A tyrosine sits in one loop of our target, just along the chain from a pair of aspartates, so that an aromatic ring and negative charge come close together. The target is the Ig-like V-type domain of human butyrophilin-like protein 9, and the binder is an antibody Fv.

Here is the target: EVEFPCHLWPQLDAQQMEIRWFRSQTFNVVHLYQEQQELPGRQMPAFRNRTKLVKDDIAYGSVVLQLHSIIPSDKGTYGCRF

And here is the starting binder: VH: EVQLVESGGGLVQPKGSLKLSCAASGFTFHLAAMNWVRQAPGKGLEWVARIDGRSSGSVTYYADSVKDRFTISRDDSQSMLYLQMNNLKTEDTAMYYCVRISKGYWGQGTSVTVSS VL: DIQMTQSPASLSASVGETVTITCRASGNIYNQLAWFQQKQGKSPQLLVYNANKLADGVPSRFSGSGSGTQYSLKINSLQPEDFGSYYCQHHLNYHYTFGGGTKLEIK

Co-folded model of the target and the binder:
């Protein structure tokens, strides 16, 4: 399991924001949160069913993406954007 | 059920040291930012220190009144939060609470009395 | 650090009345404000976060409002269990400050 934190500065409520995790480029979607929903249809197939968004502190601008069942092809550079 | 249980309070002389502990259960501790908040007898609440979750680098923040004297730390493997208090002053006398502010989880507090 | 000025310091009211507690920040806190209730001898409990969002399990007679530097907590139709102390608290920039508190007593 690998964790990818994403923090908004200043510390604002992010519940209504789009939050995107990506691999290398922003169009390589690892996980998408938009309009208060997680959108698995927008994920790259390789990540589907392997990601869990921890939203406990989203109202405080903080989220963590968990990636489970790690495989060698997951190696690379990851980012997040609000 | 969420529980935060503080311990380590007591009577200590000025310029002394004390280490407080907080045992956490019922939530994923390493993901949570944790805080210490204190309340002097008959007084209001005063934030003391914060430590970010592990994935956020466990960055620490302090109130000016305790900066350079107190150190907040965590042990995520044991779900423990700590506050090392050095060079204690009588104005540090208070009930100390272990707190996850964003969720409103508060412990019962542990009492610290700094008196000669 | 941003300072919080809370008023009134104490307030007497009867069951069934509506009361309002205010909190003023020394600078814009962008709705990063919470309200807490503390009953005597107990730990504080979260009522409102982000200025106007009710915490889970909190009765709807509580409401928060405000923006910028001026914020309020309103308690409609006071119940016996509502008496105690109330605190505002900002969380902007991870340097937190509580207001001085408001003691709500039964008249």
């Amino acid at each position: 399991e690998v964790e990818f934190p994403c923090h908004l500065w200043p510390q604002l409520d992010a519940q209504q924001m789009e939050i995107r995790w990506f691999r290398s480029q922003t169009f390589n979607v690892v996980h998408l949160y938009q309009e208060q929903q997680e959108l698995p249809g927008r994920q790259m197939p390789a990540f589907r069913n392997r990601t869990k968004l921890v939203k406990d502190d989203i109202a405080y601008g903080s989220v963590v993406l968990q990636l489970h069942s790690i495989i060698p092809s997951d190696k690379g550079t990851y980012g997040c954007r609000f | 059920e969420v529980q935060l249980v503080e311990s380590g309070g007591g009577l200590v002389q000025p310029k002394g040291s004390l280490k407080l502990s907080c045992a956490a259960s019922g939530f994923t501790f390493h993901l949570a930012a944790m805080n210490w908040v204190r309340q002097a007898p008959g007084k209001g609440l005063e934030w003391v220190a914060r430590i970010d979750g592990r994935s956020s680098g466990s960055v620490t923040y302090y109130a000016d009144s305790v900066k350079d004297r107190f150190t907040i730390s965590r042990d995520d493997s044991q779900s423990m939060l700590y506050l090392q208090m050095n060079n204690l002053k009588t104005e540090d006398t208070a009930m100390y609470y272990c707190v996850r502010i964003s969720k409103g989880y508060w412990g019962q507090g542990t009492s610290v009395t700094v008196s000669s | 650090d941003i300072q919080m000025t809370q008023s009134p310091a104490s307030l007497s009211a009867s069951v069934g009345e509506t009361v309002t507690i205010t909190c003023r920040a020394s600078g814009n806190i962008y709705n990063q404000l919470a309200w807490f209730q503390q009953k005597q001898g107990k730990s504080p409990q979260l009522l409102v976060y982000n200025a106007n969002k009710l915490a889970d399990g909190v009765p709807s007679r509580f409401s928060g409002s405000g923006s910028g530097t001026q914020y309020s907590l309103k308690i409609n139709s006071l119940q016996p269990e509502d008496f105690g102390s109330y605190y505002c608290q900002h969380h902007l920039n991870y340097h937190y400050t509580f207001g001085g508190g408001t003691k709500l007593e039964i008249k």

Numbering runs sequentially along each chain. Residues called heavy or light are the binder's, and all others are the target's. Every structure and every change in binding you will see is computed, with no measurement to confirm it.

We begin with three light-chain edits: asparagine in place of Gln32, valine in place of Asn50 and valine in place of Tyr94. Together they seem to help predicted binding. The starting binder has no reliable placement on the target, but this one does. Light Asn32, in CDR-L1, hydrogen-bonds to Gln11, backbone included, and light Val50, in CDR-L2, rests against Ala59. Light Val94 makes no lasting contact. We cannot divide the credit, and all three go forward.

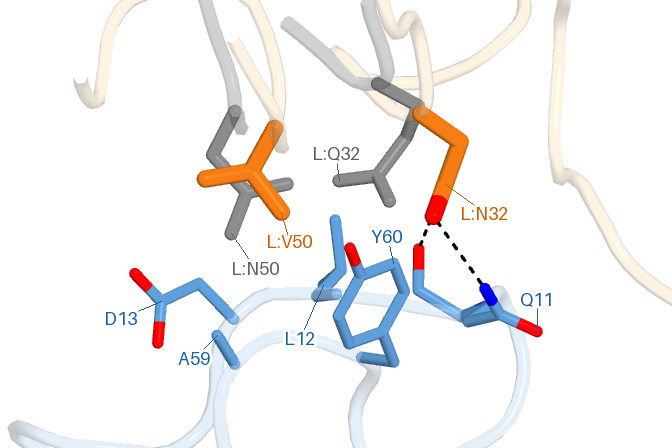
Asparagine at light 32 and valine at light 50 near Gln11 and Ala59, with old side chains gray, new ones orange and target residues blue. Only one of the repeated predictions is pictured each time, with dashes for its possible hydrogen bonds; the text counts only contacts that most of the models share.

Now put isoleucine in place of light Asn93, in CDR-L3, and the target is predicted to find a looser partner. The asparagine lies against Trp9 while its backbone bonds to Gln11. With isoleucine the binding mode becomes uncertain, perhaps because a branched, nonpolar side chain unsettles this loop.

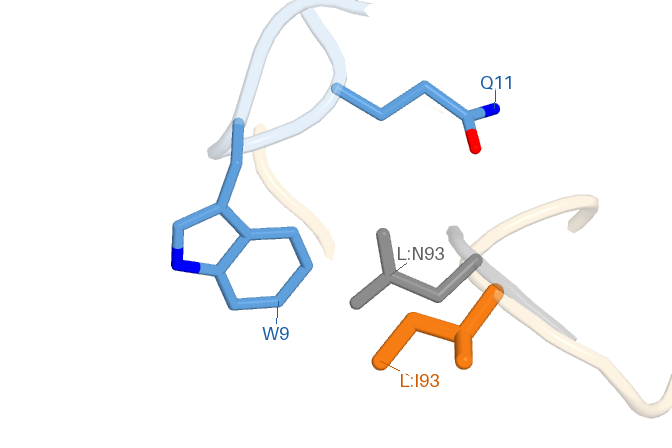
Isoleucine in place of light Asn93, with Trp9 and Gln11.

Bearing glutamate in place of heavy Ser102, in CDR-H3, the binder is expected to bind about as strongly. Both residues lie against Tyr60 and share a backbone hydrogen bond with it. The serine's bond to Asp57 goes, as does heavy Arg100's salt bridge to Asp56, yet those losses barely register. We keep serine.

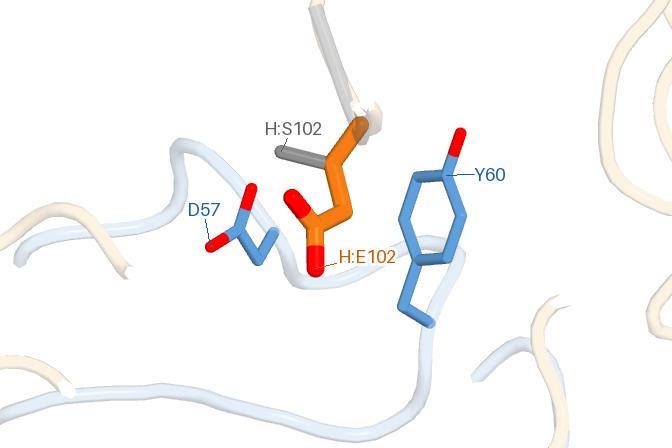
Glutamate in place of heavy Ser102, with Asp57 and Tyr60.

With methionine in place of heavy Leu31 and lysine in place of heavy Arg54, estimated affinity falls far below that of the best design so far. The leucine, in CDR-H1, makes a hydrophobic contact with Val54, while the arginine, in CDR-H2, only grazes Glu3. The variant has no dependable placement, and either edit could be responsible.

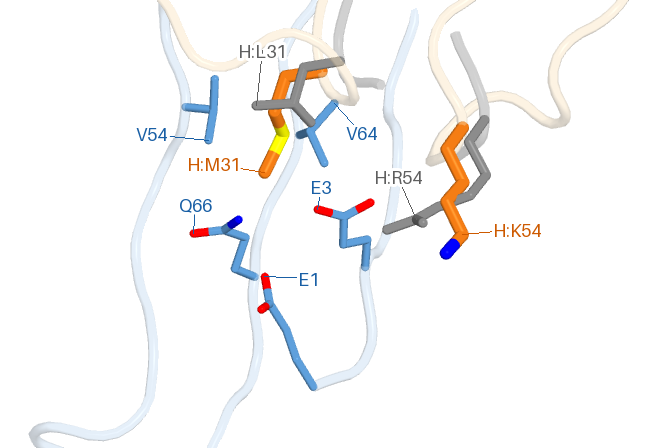
Methionine at heavy 31 and lysine at heavy 54, with the target's Glu3, Val54 and Val64.

Aspartate in place of heavy Ser102, with valine in place of light His91, seems to hurt predicted binding badly. Both original residues touch Tyr60, and the histidine's backbone bonds to Gln11. The variant no longer docks convincingly. Repulsion from Asp57 is tempting to blame, but glutamate was tolerated here, so the shorter side chain or the valine may matter more.

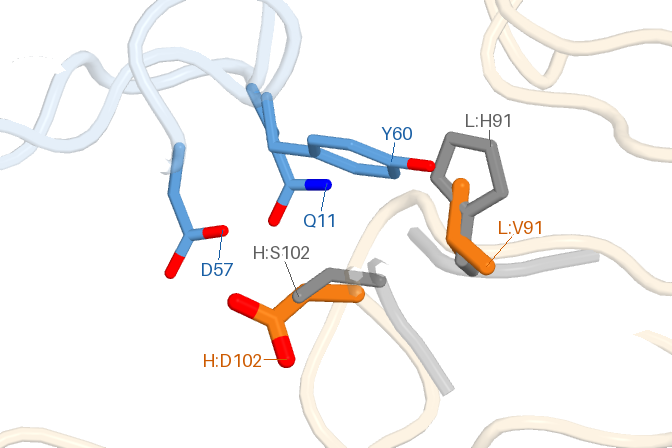
Aspartate at heavy 102 and valine at light 91, laid onto the earlier design's pose, with Gln11, Asp57 and Tyr60.

If serine goes in place of light Tyr30, the target should, by prediction, find much the same partner. The tyrosine lies against Pro10, whereas serine just brushes Leu12. That ring contact apparently contributes little, though tyrosine stays.

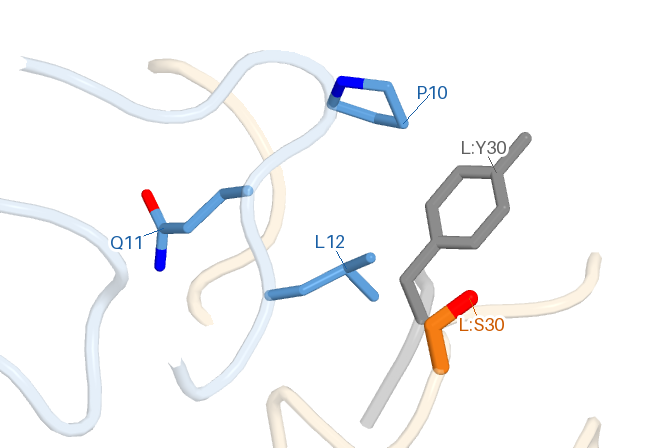
Serine in place of light Tyr30, with Pro10, Gln11 and Leu12.

Carrying threonine in place of heavy Ser102 and tyrosine back in place of light Val94, the binder is predicted to bind more strongly. Threonine preserves the hydrogen bonds to Asp57 and Tyr60 and, with an extra methyl group, now also nestles against Asp57. The restored tyrosine reaches Gln11, and light Val50 picks up Tyr60. Either edit could supply the gain, and both join the best design so far.

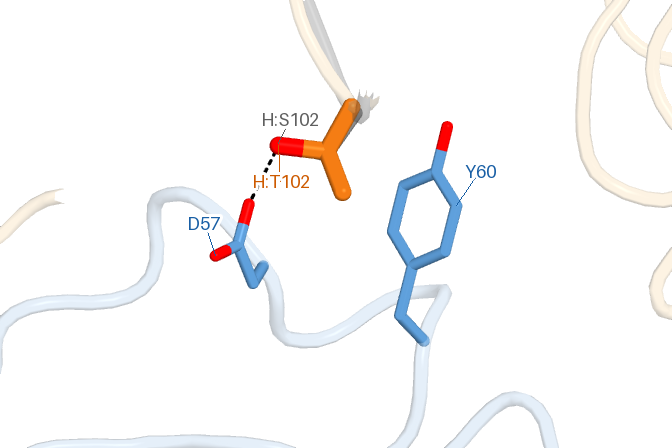
Threonine in place of heavy Ser102, with Asp57 and Tyr60.

Next come isoleucine in place of heavy Lys103 and tryptophan in place of light Tyr30, and estimated affinity is far lower. The lysine lies against Asp56, and the tyrosine now covers Pro10 and Leu12. No trustworthy complex emerges. Removing a positive charge beside an aspartate could explain that, as could crowding by the larger ring.

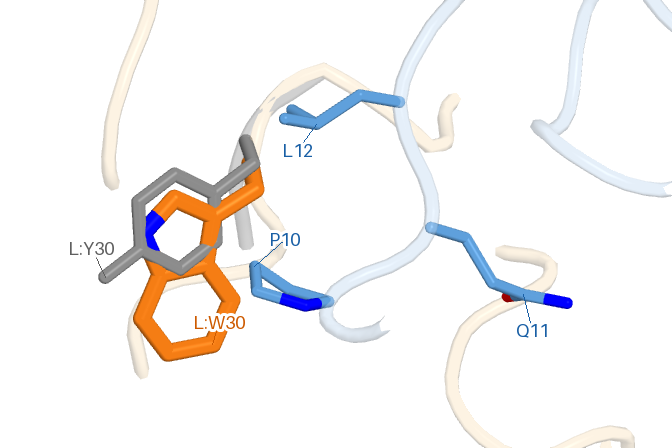
Tryptophan in place of light Tyr30, with Pro10, Gln11 and Leu12.

Phenylalanine in place of heavy Ile101, with threonine in place of light Asn32, seems to do little to predicted binding. Phenylalanine skims Tyr60, where isoleucine had no consistent contact, and threonine gives up the asparagine's hydrogen bonds to Gln11. Elsewhere, some contacts with Tyr60 and Gln11 vanish, while heavy Arg100 pairs with Asp57, light Leu92 meets Pro10 and light Asn93 bonds to Trp9. These shifts may cancel, and neither edit is kept.

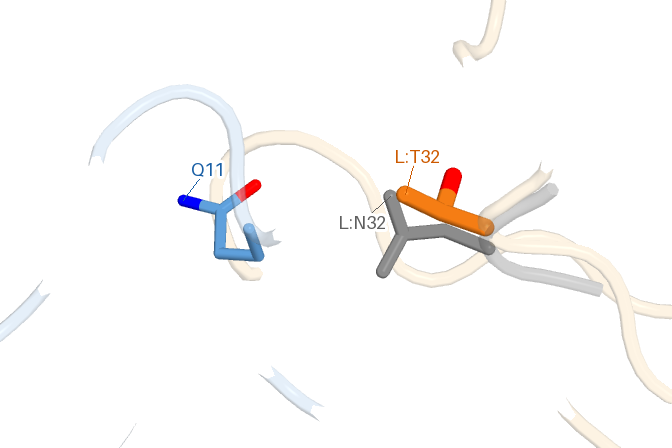
Threonine in place of light Asn32, with Gln11.

Engineer lysine in place of heavy Arg54 and asparagine in place of heavy Ser55, and the target is expected to find a far looser partner. The arginine is at the fringe of Glu3 and the serine sits against it. Afterward the placement is unclear. Perhaps CDR-H2 has little room here, but neither edit is isolated.

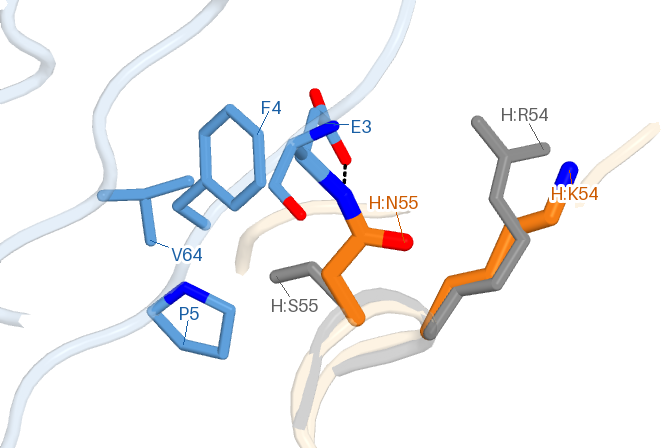
Lysine at heavy 54 and asparagine at heavy 55, with Glu3, Pro5 and Val64.

Bearing three heavy-chain edits, isoleucine in place of Leu31, aspartate in place of Ser55 and arginine in place of Thr102, the binder is modelled as binding far less strongly. The original residues meet the target's Val54, Glu3 and the Asp57–Tyr60 loop, respectively, and the variant finds no convincing fit. An acid beside Glu3 is one suspect, and a long arginine at the threonine's snug position is another.

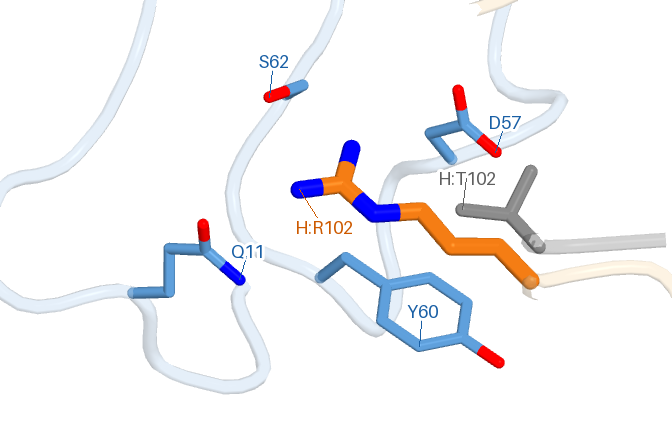
Arginine in place of heavy Thr102, with Gln11, Asp57 and Tyr60.

With valine in place of heavy Ser56, glutamate in place of heavy Arg100 and proline in place of light Tyr30, estimated affinity is far below that of the best design so far. Valine lacks the serine's hydroxyl for bonding to His7, glutamate puts like charge where arginine paired with Asp56, and proline replaces the ring over Pro10 and Leu12. Any of these might explain why the docking becomes uncertain.

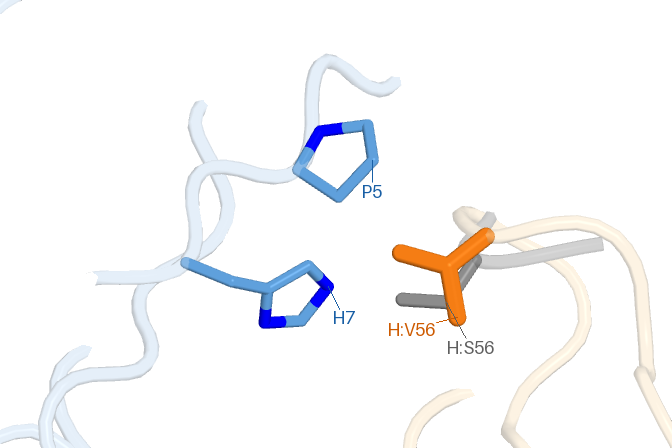
Valine in place of heavy Ser56, laid onto the earlier design's pose, with Pro5 and His7.

Leucine in place of light His91 seems to help predicted binding. Like histidine, it touches Tyr60 and bonds to Gln11 through its backbone. Heavy Lys103 gains a bond to the backbone of Asp56, but heavy Thr102 loses its backbone bond to Tyr60, light Tyr49 leaves Tyr60 and light Tyr94 leaves Gln11. The contacts alone don't explain the gain, though leucine may simply fit the aromatic ring better. We carry it forward.

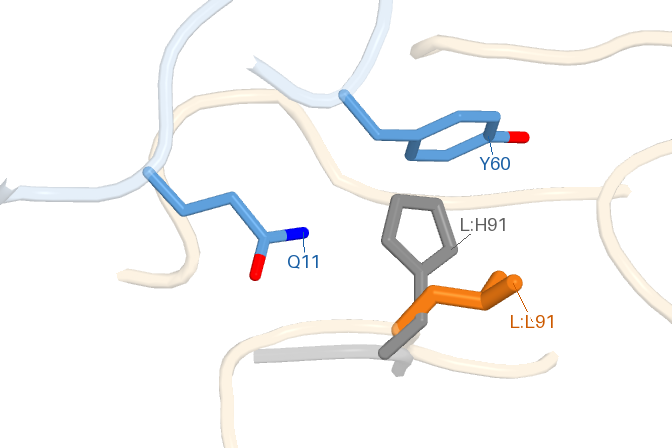
Leucine in place of light His91, with Gln11 and Tyr60.

Put lysine in place of heavy Arg54 and tyrosine in place of light Lys53, and the target is predicted to find a looser partner. Heavy 54 loses its faint touch on Glu3, and light 53, in CDR-L2, trades a salt bridge to Asp13 for a hydrogen bond. The lost charge pair is a plausible cause, but every variant with lysine at heavy 54 has also fared worse.

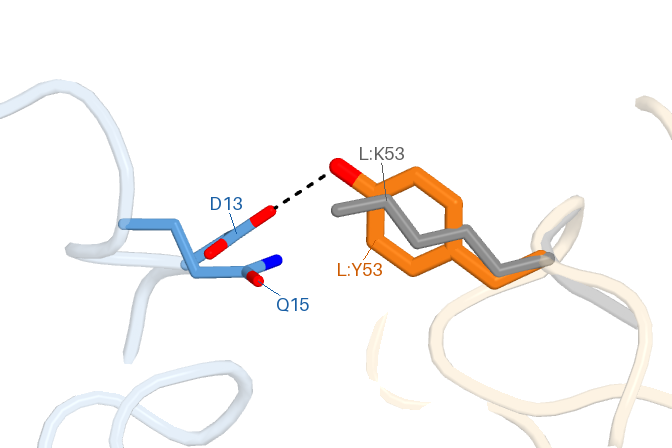
Tyrosine in place of light Lys53, with Asp13 and Gln15.

Bearing arginine in place of heavy His30, methionine in place of heavy Thr102 and tyrosine in place of light Leu91, the binder is expected to bind far less strongly. Arginine turns a hydrogen bond to Glu3 into salt bridges with Glu1 and Glu3. Methionine holds Tyr60 but abandons Asp57. Tyrosine keeps the leucine's contacts, while light Tyr49 regains Tyr60, light Val50 loses it and light Tyr30 loses Leu12. Extra bulk around Tyr60 may outweigh the new charge pairs.

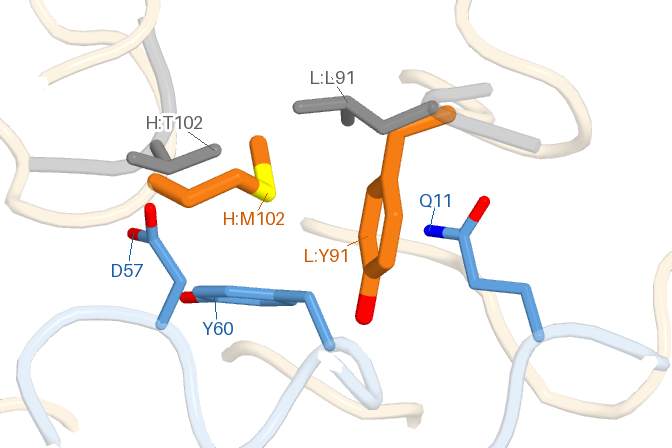
Methionine at heavy 102 and tyrosine at light 91, with Gln11, Asp57 and Tyr60.

The best design overall therefore differs from the start by light Asn32, Val50 and Leu91, and heavy Thr102. It is predicted to bind far better, although confidence in its interface is only moderate.

Here is its sequence: VH: EVQLVESGGGLVQPKGSLKLSCAASGFTFHLAAMNWVRQAPGKGLEWVARIDGRSSGSVTYYADSVKDRFTISRDDSQSMLYLQMNNLKTEDTAMYYCVRITKGYWGQGTSVTVSS VL: DIQMTQSPASLSASVGETVTITCRASGNIYNNLAWFQQKQGKSPQLLVYVANKLADGVPSRFSGSGSGTQYSLKINSLQPEDFGSYYCQHLLNYHYTFGGGTKLEIK

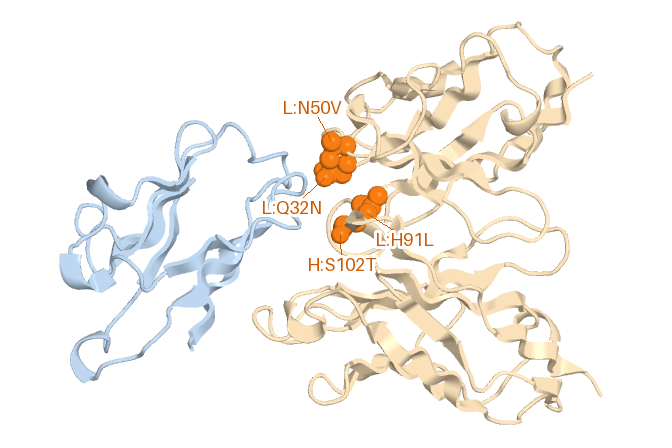
The final complex, with the target pale blue, the binder pale orange and side chains that differ from the start as orange spheres.

So what does this target want? Around Ala59 and Tyr60, the predictions favor modest nonpolar side chains: leucine at light 91, the only gain traced to a single edit, and valine at light 50. Beside Asp57 they favor a small hydroxyl-bearing residue, threonine at heavy 102. Gln11 takes hydrogen bonds from light Asn32 and the CDR-L3 backbone, where asparagine is preferred to isoleucine at light 93.

The favored design also meets Asp56 with heavy Arg100 and Lys103, and Asp13 with light Lys53. Along the strands, heavy Leu31 covers Val54, while heavy His30, Ser55 and Ser56 meet Glu3, Pro5 and His7. With the caution that these edits came in groups, the predictions argue against removing those positive charges, altering CDR-H2 or crowding Tyr60, and they give no reason to trust a design just because it adds salt bridges.